Side-chain swaps in an antibody Fv modelled against a TNase-like domain-containing protein

The target was a TNase-like domain-containing protein from a candidate division Zixibacteria bacterium.

Target sequence, possibly a single domain of the protein: MEKTFENVALVLDAQTFVADTDYGVIRLDKVMRPEHYNLDDGKLKRKLCKLIEGRKVEVNTIDTDRIGRRIAHVTVDGMSVNEIMRREIIRLYGCDNQKVIDN

Starting Fv, with heavy (HC) and light (LC) chains each numbered sequentially: VH: DVKLQESGGGLVQPGGSLKLSCAASGFTISDYNMSWVRQTPEKRLEWVAYISYIRGNAYYPDTVKGRFTISRDNAKNTLYLQMNSLKEDTAMYYCARGPKEPGRSGTMEVWGAGTTVTVSS VL: DIQMTQSPSSLSASLGGKVTITCKASQDIHKLLAWYQHKPGKGPRLLIHYSNKLQPGIPSRFSGSGSGRDYSFSISNLEPEDIATYYCLQYYSELTFGGGTKLEIK

Folding the sequences together gives this model.
């Protein structure tokens, strides 16, 4: 179990942010990797910024990617950030037959 | 106190195989991301293998994928690099330990002194 | 892949002087850049992470700066022990080292 509490320094994209503690990169597990060209990264990035930027989040690290960045379940104020972002992807692209693929 | 020591380098013919070892002391290797990085004769540094601390997943760049295998023996506190089908792989090979804080996992904080592999007919 | 262009490839400077080395990324790497020192017969030594954060035990005469695609590394008050090759590493996406800068002191 790799549970940590991190202040969010910077959101990089719709699934990725930098923690203030050690300036490491954290990726949201099971969020975004659609194969379609119509994904609006700007709207999704802004959504993630509003959820976590400048806030303390709980990070439960479940894996690392191929360069050692943490892949995690992230919670803010008892709410799953991963689930909120998955729901937003469905809201924006659900009728486009899109799929979320691996990080 | 914290130390990595590579061994197993040598001269090998093209198409041959070689297994490198990296003995760790002063820390438990299964608690850290571990890597192999090589320095070519042109003095370029290249990542060649990575093993995750949390699930032990292994990763490779395309240049060595399918030919190289990173593994570890936790009982011996030792990291390995099995190299097969050697070709343009002449280099000094270093093992390296990631940081204790996983958030900086792309960096390598502790390095060995390296072991030389020469691929020559 | 992100390309890292490191400049210069070699340089020579006087003891007590200052040198600056640059790395330019082919895209924004969000300060996820490290600097390494490498001496023959030894493994590389991590000096700086996250563009400008010194590792514990590294003298303050080593410094880093930059953001976006453009990063700099400086050594002030050069000492003989600073003779080495220096490399940047981006760790935003994949791992890519710069080509290296060999520093000689005269």

Every structure described here, and every gain, loss or lack of change, was computed rather than measured.

The first mutant, LC p.Tyr50Gly, was a poorer predicted binder than the starting design, which served as the baseline. In CDR-L2, LC Tyr50 had rested against target Val18 and Tyr23. Glycine has no side chain to cover such a hydrophobic patch, which may explain the result, although the mutant could not be placed reliably on the target. The swap was dropped.

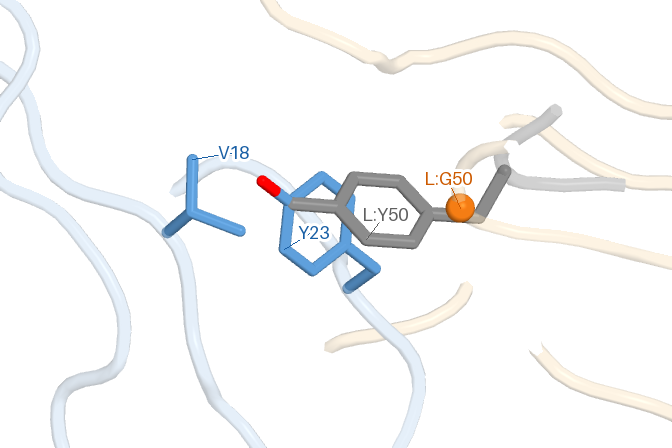
LC p.Tyr50Gly beside target Val18 and Tyr23, with the old residue in gray, the new one in orange and target residues in blue. Dashes in these pictures mark polar contacts in a single prediction; the text goes by what most predictions agree on, which may be fewer bonds.

Combining HC p.Tyr53Phe with LC p.Tyr91Leu left the prediction about level, and the baseline was kept. HC Tyr53, in CDR-H2, had lain against target Glu2 and Thr64. The phenylalanine, which lacks the hydroxyl, met target Met1 instead, as did the neighboring HC Ile54. In CDR-L3, LC residue 91 only grazed target Ile67, whether as tyrosine or leucine. The mutant appeared to trade one set of contacts for another of similar value.

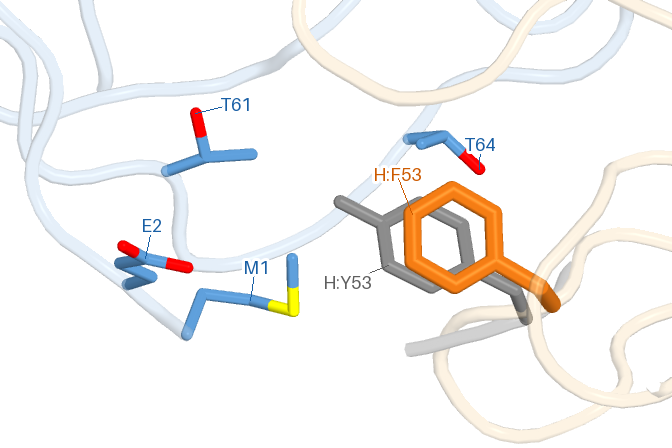
HC p.Tyr53Phe with target Met1, Glu2, Thr61 and Thr64.

HC p.Gly103Asn, in CDR-H3, was disfavored by the calculation and was not retained. The glycine had used its backbone to form hydrogen bonds with target Asp22 and the backbone of target Gly24. No dependable binding geometry emerged for the mutant. Glycine permits close approach and unusual backbone angles, so an added side chain may have kept the loop from settling there.

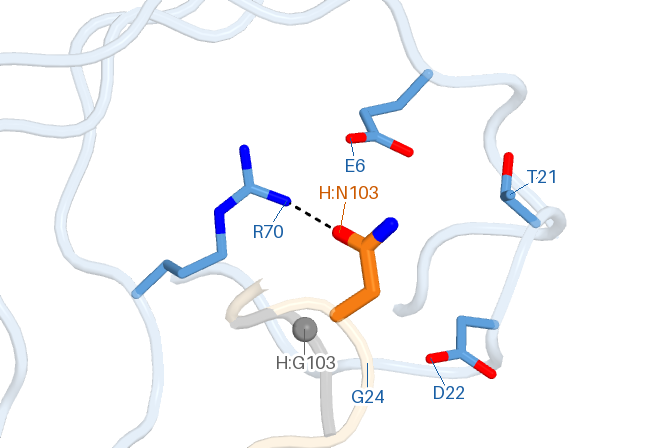
HC p.Gly103Asn among target Glu6, Thr21, Asp22, Gly24 and Arg70.

The CDR-H2 pair HC p.Ser52Lys and HC p.Tyr59Pro came out far behind the baseline in the prediction. HC Ser52 had hydrogen-bonded to target Thr64, while HC Tyr59 had bonded to the Thr64 backbone and lain along target Asp65 and Arg66. The mutant's position was too uncertain to assign contacts. Lysine may have been too long for the site, and proline both removes the aromatic ring and constrains the backbone, but their effects could not be separated. Neither was kept.

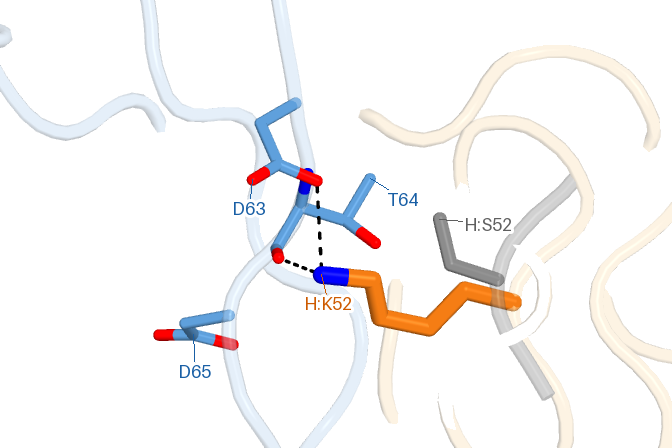
HC p.Ser52Lys next to target Asp63, Thr64 and Asp65.

Together, HC p.Gly103Asn and LC p.Tyr50Gln were expected to reduce affinity, and the baseline stood. The swaps altered both the glycine that bonded to target Asp22 and Gly24 and the ring that covered target Val18 and Tyr23, and the modelled complex was unreliable. Polar glutamine seemed an unlikely match for that patch, but the asparagine had already been disfavored alone, so the glutamine's share remained unknown.

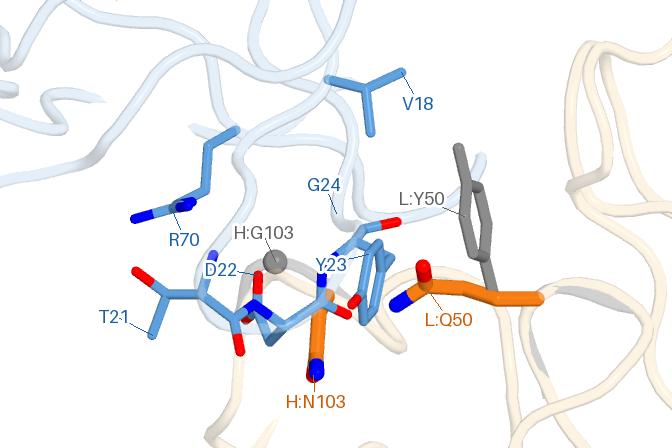
HC p.Gly103Asn and LC p.Tyr50Gln superimposed on the earlier design's pose, near target Val18, Asp22, Tyr23, Gly24 and Arg70.

With LC p.Leu32Val, in CDR-L1, the Fv became a poorer predicted binder. The shorter valine still touched target Val25, as leucine had. New contacts even appeared elsewhere: HC Trp47 met target Arg66, LC His49 hydrogen-bonded to the backbone of target Asp22, and LC Tyr92 bonded to target Asp13. The contacts therefore did not explain the result. Leucine was retained.

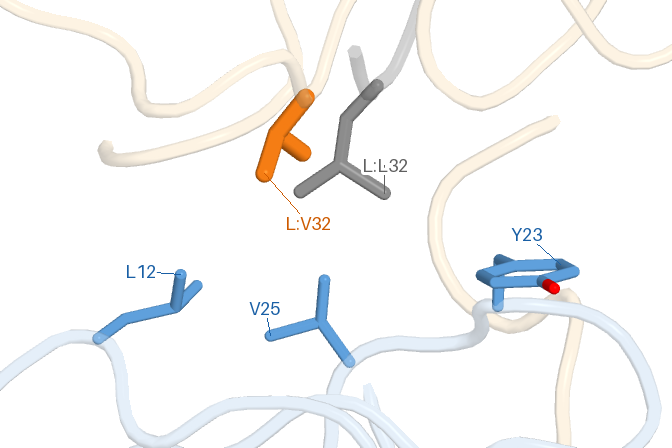
LC p.Leu32Val with target Leu12, Tyr23 and Val25.

The mutant carrying HC p.Tyr50Phe and HC p.Gly106Asp came out ahead in the prediction. In CDR-H2, HC Tyr50 had hydrogen-bonded to target Thr64 and contacted target Arg66 and Gly68. Phenylalanine gave up that bond and sat against target Ile67 and Gly68, a reasonable setting for a nonpolar ring. In CDR-H3, HC Gly106 had only brushed target Ile67, whereas aspartate formed a hydrogen bond with the backbone of target Val25 and lay against target Arg69, whose positive charge may have suited it. HC Pro102 lost its contact with target Arg70. The gain could not be assigned to either swap alone, and both entered the new baseline.

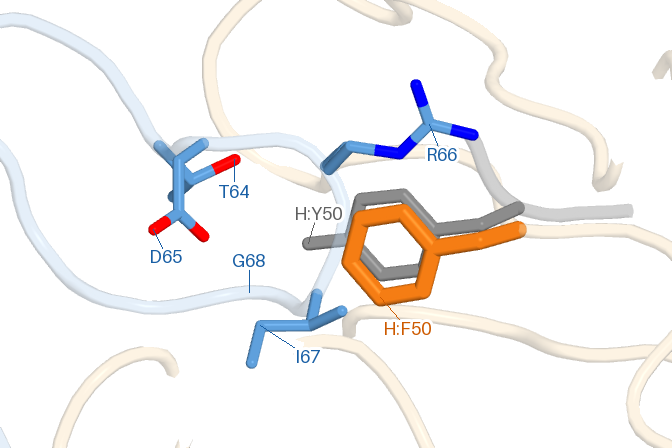
HC p.Tyr50Phe beside the target segment from Thr64 to Gly68.

On this background, the calculation disfavored HC p.Asn57Arg combined with LC p.Tyr50Val. In CDR-H2, arginine replaced the asparagine's hydrogen bond to target Asp63 with a salt bridge. The valine kept the tyrosine's contact with target Tyr23 but no longer reached target Val18. LC Leu32 gained a contact with target Tyr23 as LC Lys53 lost its own, and HC Asp106 lost its bond to the target Val25 backbone. These losses may have outweighed any benefit of the salt bridge, and both swaps were discarded.

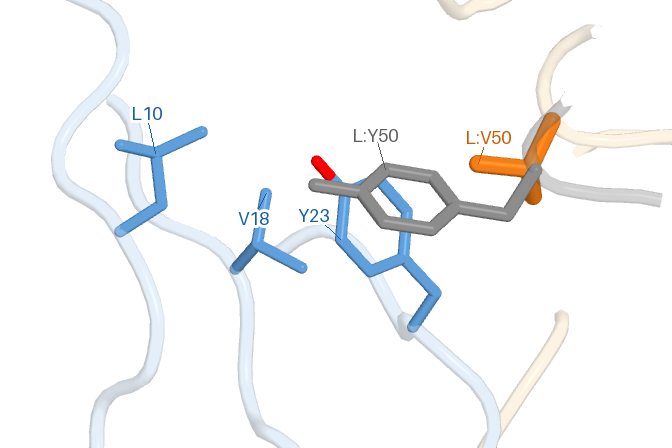
LC p.Tyr50Val with target Leu10, Val18 and Tyr23.

HC p.Arg104Tyr, in CDR-H3, was expected to reduce affinity. In the baseline, HC Arg104 lay against target Asp22, formed a salt bridge with it and shared a main-chain hydrogen bond with target Gly24. Tyrosine made only glancing contact with either residue. A neutral ring cannot supply the opposite charge to a carboxylate, which probably contributed to the decline. Arginine stayed in place.

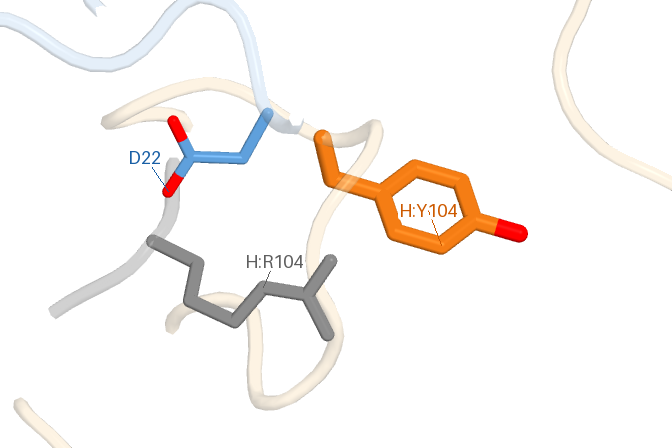
HC p.Arg104Tyr near target Asp22, with the previous binder superimposed on the new pose.

Pairing HC p.Ser52Thr with HC p.Arg104Lys gave a poorer predicted binder, which was set aside. Threonine touched target Thr64 without the hydrogen bond that serine had made. Lysine preserved the positive charge but not the salt bridge, bonding to target Asp22 through its own backbone instead. HC Pro102 gained a contact with target Glu2, while HC Ile54 parted from target Thr61 and HC Tyr60 lost its backbone bond to target Arg66. A potentially repulsive approach of HC Lys65 to that arginine also disappeared. Even chemically conservative swaps thus failed to reproduce the original polar contacts.

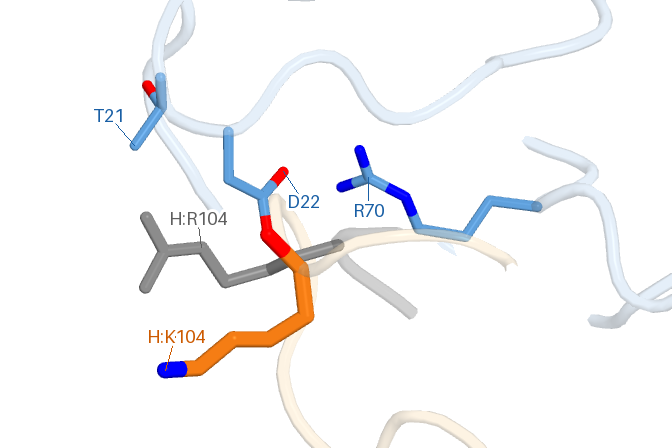
HC p.Arg104Lys with target Thr21, Asp22 and Arg70.

HC p.Tyr59Ile together with HC p.Gly103Asp was strongly disfavored by the calculation, leaving the baseline unchanged. HC Tyr59 had covered target Asp65 and Arg66, and in this baseline HC Gly103 only skimmed target Arg70. The mutant yielded no trustworthy arrangement on the target. Loss of the ring and the arrival of an acidic side chain near target Asp22 were both plausible causes.

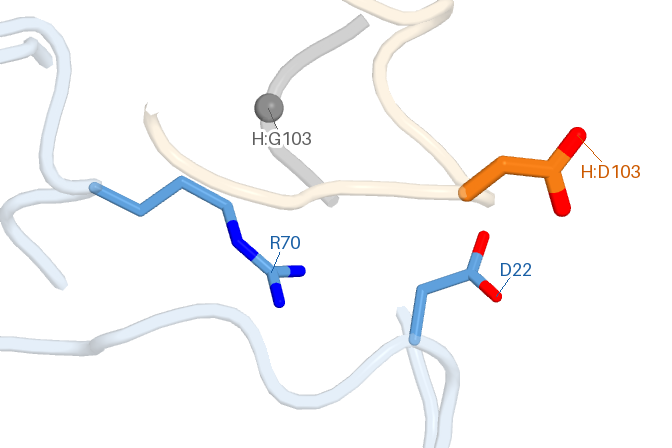
HC p.Gly103Asp overlaid on the earlier design's pose, with target Asp22 and Arg70.

HC p.Ser52Gly made essentially no difference to predicted binding and was not adopted. The serine's hydrogen bond to target Thr64 gave way to a marginal contact. This suggested that the bond was dispensable, and that its loss alone was unlikely to explain the earlier lysine- and threonine-containing mutants, in which added bulk or the accompanying swap may have mattered more.

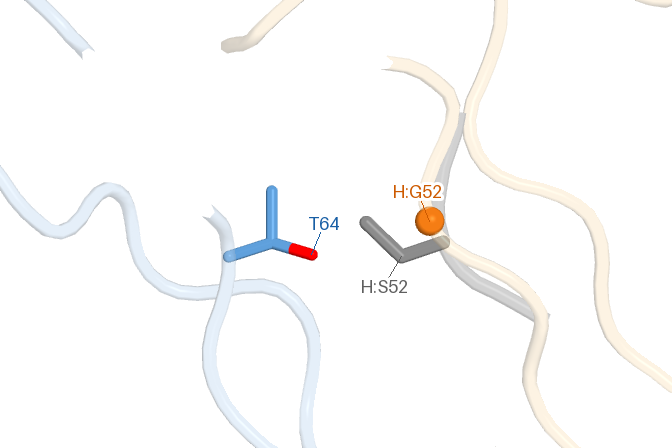
HC p.Ser52Gly beside target Thr64.

The CDR-H3 double mutant with HC p.Gly103Gln and HC p.Ser105Tyr fell behind the baseline in the prediction and was dropped. Glutamine found no consistent partner, where glycine had lightly touched target Arg70. Tyrosine settled against target Asp22, where serine had only brushed target Asp22 and Gly24. These contacts offered no clear explanation, although the result was consistent with a preference for glycine at HC position 103.

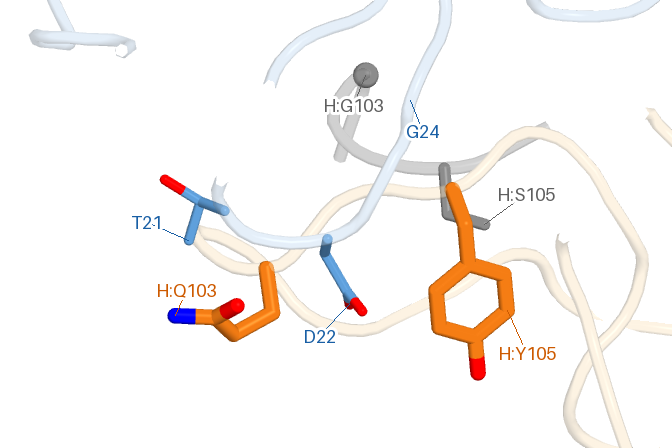
HC p.Gly103Gln and HC p.Ser105Tyr near target Thr21, Asp22 and Gly24, with the previous binder overlaid on the new pose.

The reversion HC p.Phe50Tyr, made alongside HC p.Ile54Lys, was expected to reduce affinity. Tyrosine recovered its hydrogen bond to target Thr64 and contacted target Arg66 and Gly68 in place of Ile67 and Gly68. In CDR-H2, HC Ile54 had spanned target Thr61, Ile62 and Asp63; lysine lost Thr61 but bonded to Asp63 through its own backbone. Hydrogen bonds were also lost from HC Ser52 to target Thr64, from HC Arg55 to the target Ile62 backbone and from the HC Tyr60 backbone to target Arg66. The pair appeared to loosen the fit around CDR-H2 and was not carried forward.

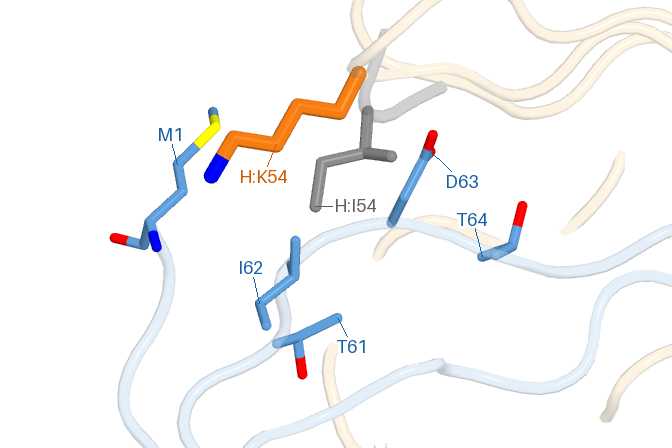
HC p.Ile54Lys with target Met1 and the stretch from Thr61 to Thr64.

HC p.Asp106Phe produced a poorer predicted binder than the baseline. The ring lay against target Ile67 and Gly68, giving up the aspartate's hydrogen bond to the target Val25 backbone and its contact with target Arg69. Nonpolar contact apparently did not replace those interactions. Aspartate was kept, although this comparison did not establish how much it had added over the original glycine.

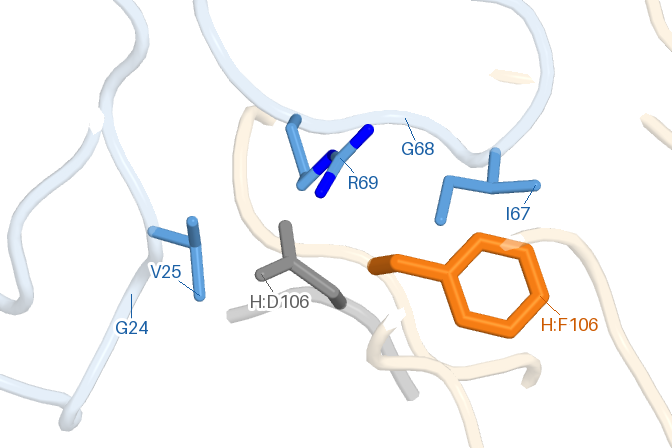
HC p.Asp106Phe among target Gly24, Val25, Ile67, Gly68 and Arg69.

HC p.Glu101Arg, a charge reversal in CDR-H3, was favored by the calculation and became the baseline. The glutamate had made no persistent contact with the target, whereas arginine formed a salt bridge with target Glu2. HC Arg104 also gained a contact with target Gly24, while HC Arg55 lost its salt bridge to target Asp63 and LC Tyr92 its contact with target Leu12. Placing a long, positive side chain within reach of an acidic residue seemed to more than repay those losses.

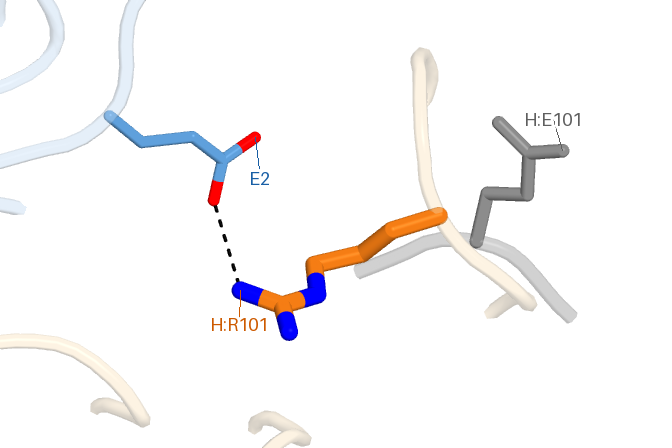
HC p.Glu101Arg with target Glu2.

Introduced alone into that baseline, HC p.Ile54Lys came out behind in the prediction and was rejected. Isoleucine had fitted against target Thr61, Ile62 and Asp63, but lysine scarcely reached them, despite the negative charge on Asp63. HC Phe50 lost contact with target Ile67, and the bonds from HC Ser52 to target Thr64 and from HC Tyr60 to target Arg66 were again absent. The branched, hydrophobic side chain probably helped seat the loop, and its replacement could also have accounted for the earlier double mutant.

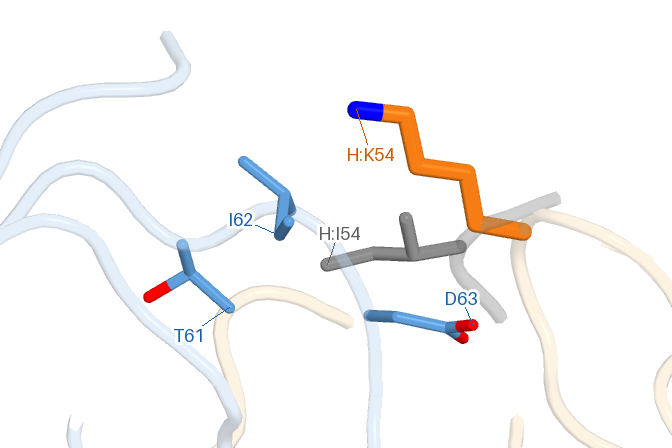
HC p.Ile54Lys beside target Thr61, Ile62 and Asp63.

The best design overall carried HC p.Tyr50Phe, HC p.Glu101Arg and HC p.Gly106Asp, with an unchanged LC. It was a far better predicted binder than the starting Fv, and its interface was modelled with moderate confidence.

Final sequence: VH: DVKLQESGGGLVQPGGSLKLSCAASGFTISDYNMSWVRQTPEKRLEWVAFISYIRGNAYYPDTVKGRFTISRDNAKNTLYLQMNSLKEDTAMYYCARGPKRPGRSDTMEVWGAGTTVTVSS VL: DIQMTQSPSSLSASLGGKVTITCKASQDIHKLLAWYQHKPGKGPRLLIHYSNKLQPGIPSRFSGSGSGRDYSFSISNLEPEDIATYYCLQYYSELTFGGGTKLEIK

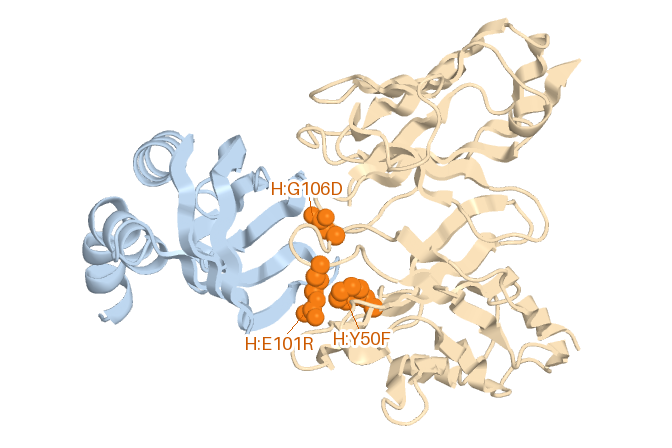
The whole final complex, with the target in pale blue, the binder in pale orange and side chains that differ from the start as orange spheres.

Taken together, the predictions favored a CDR-H3 whose charges complemented the target: arginine at HC 101 for target Glu2, arginine at HC 104 for target Asp22, and aspartate at HC 106 beside target Arg69 and the Val25 backbone. They also favored glycine at HC 103, whose backbone bonded to target Arg70 in the final model. Along target Thr61 to Gly68, the preferred design presented a hydrophobic isoleucine at HC 54 and aromatic rings at HC 50 and HC 59, although those rings were only changed in double mutants. On the LC, the calculation favored tyrosine at position 50 over target Val18 and Tyr23, and leucine rather than valine at position 32 against target Val25. The salt bridge from LC Glu94 to target Arg66 and the contact of LC Leu95 with target Ile67 were present in both the starting and final models but were never probed.

The predictions tolerated glycine at HC 52, and phenylalanine at HC 53 paired with leucine at LC 91. They argued against adding a side chain at HC 103, putting aromatic rings in place of the charges at HC 104 or HC 106, introducing lysine at HC 54, or removing the ring at LC 50. The largest predicted losses came from the double mutants that replaced HC Tyr59.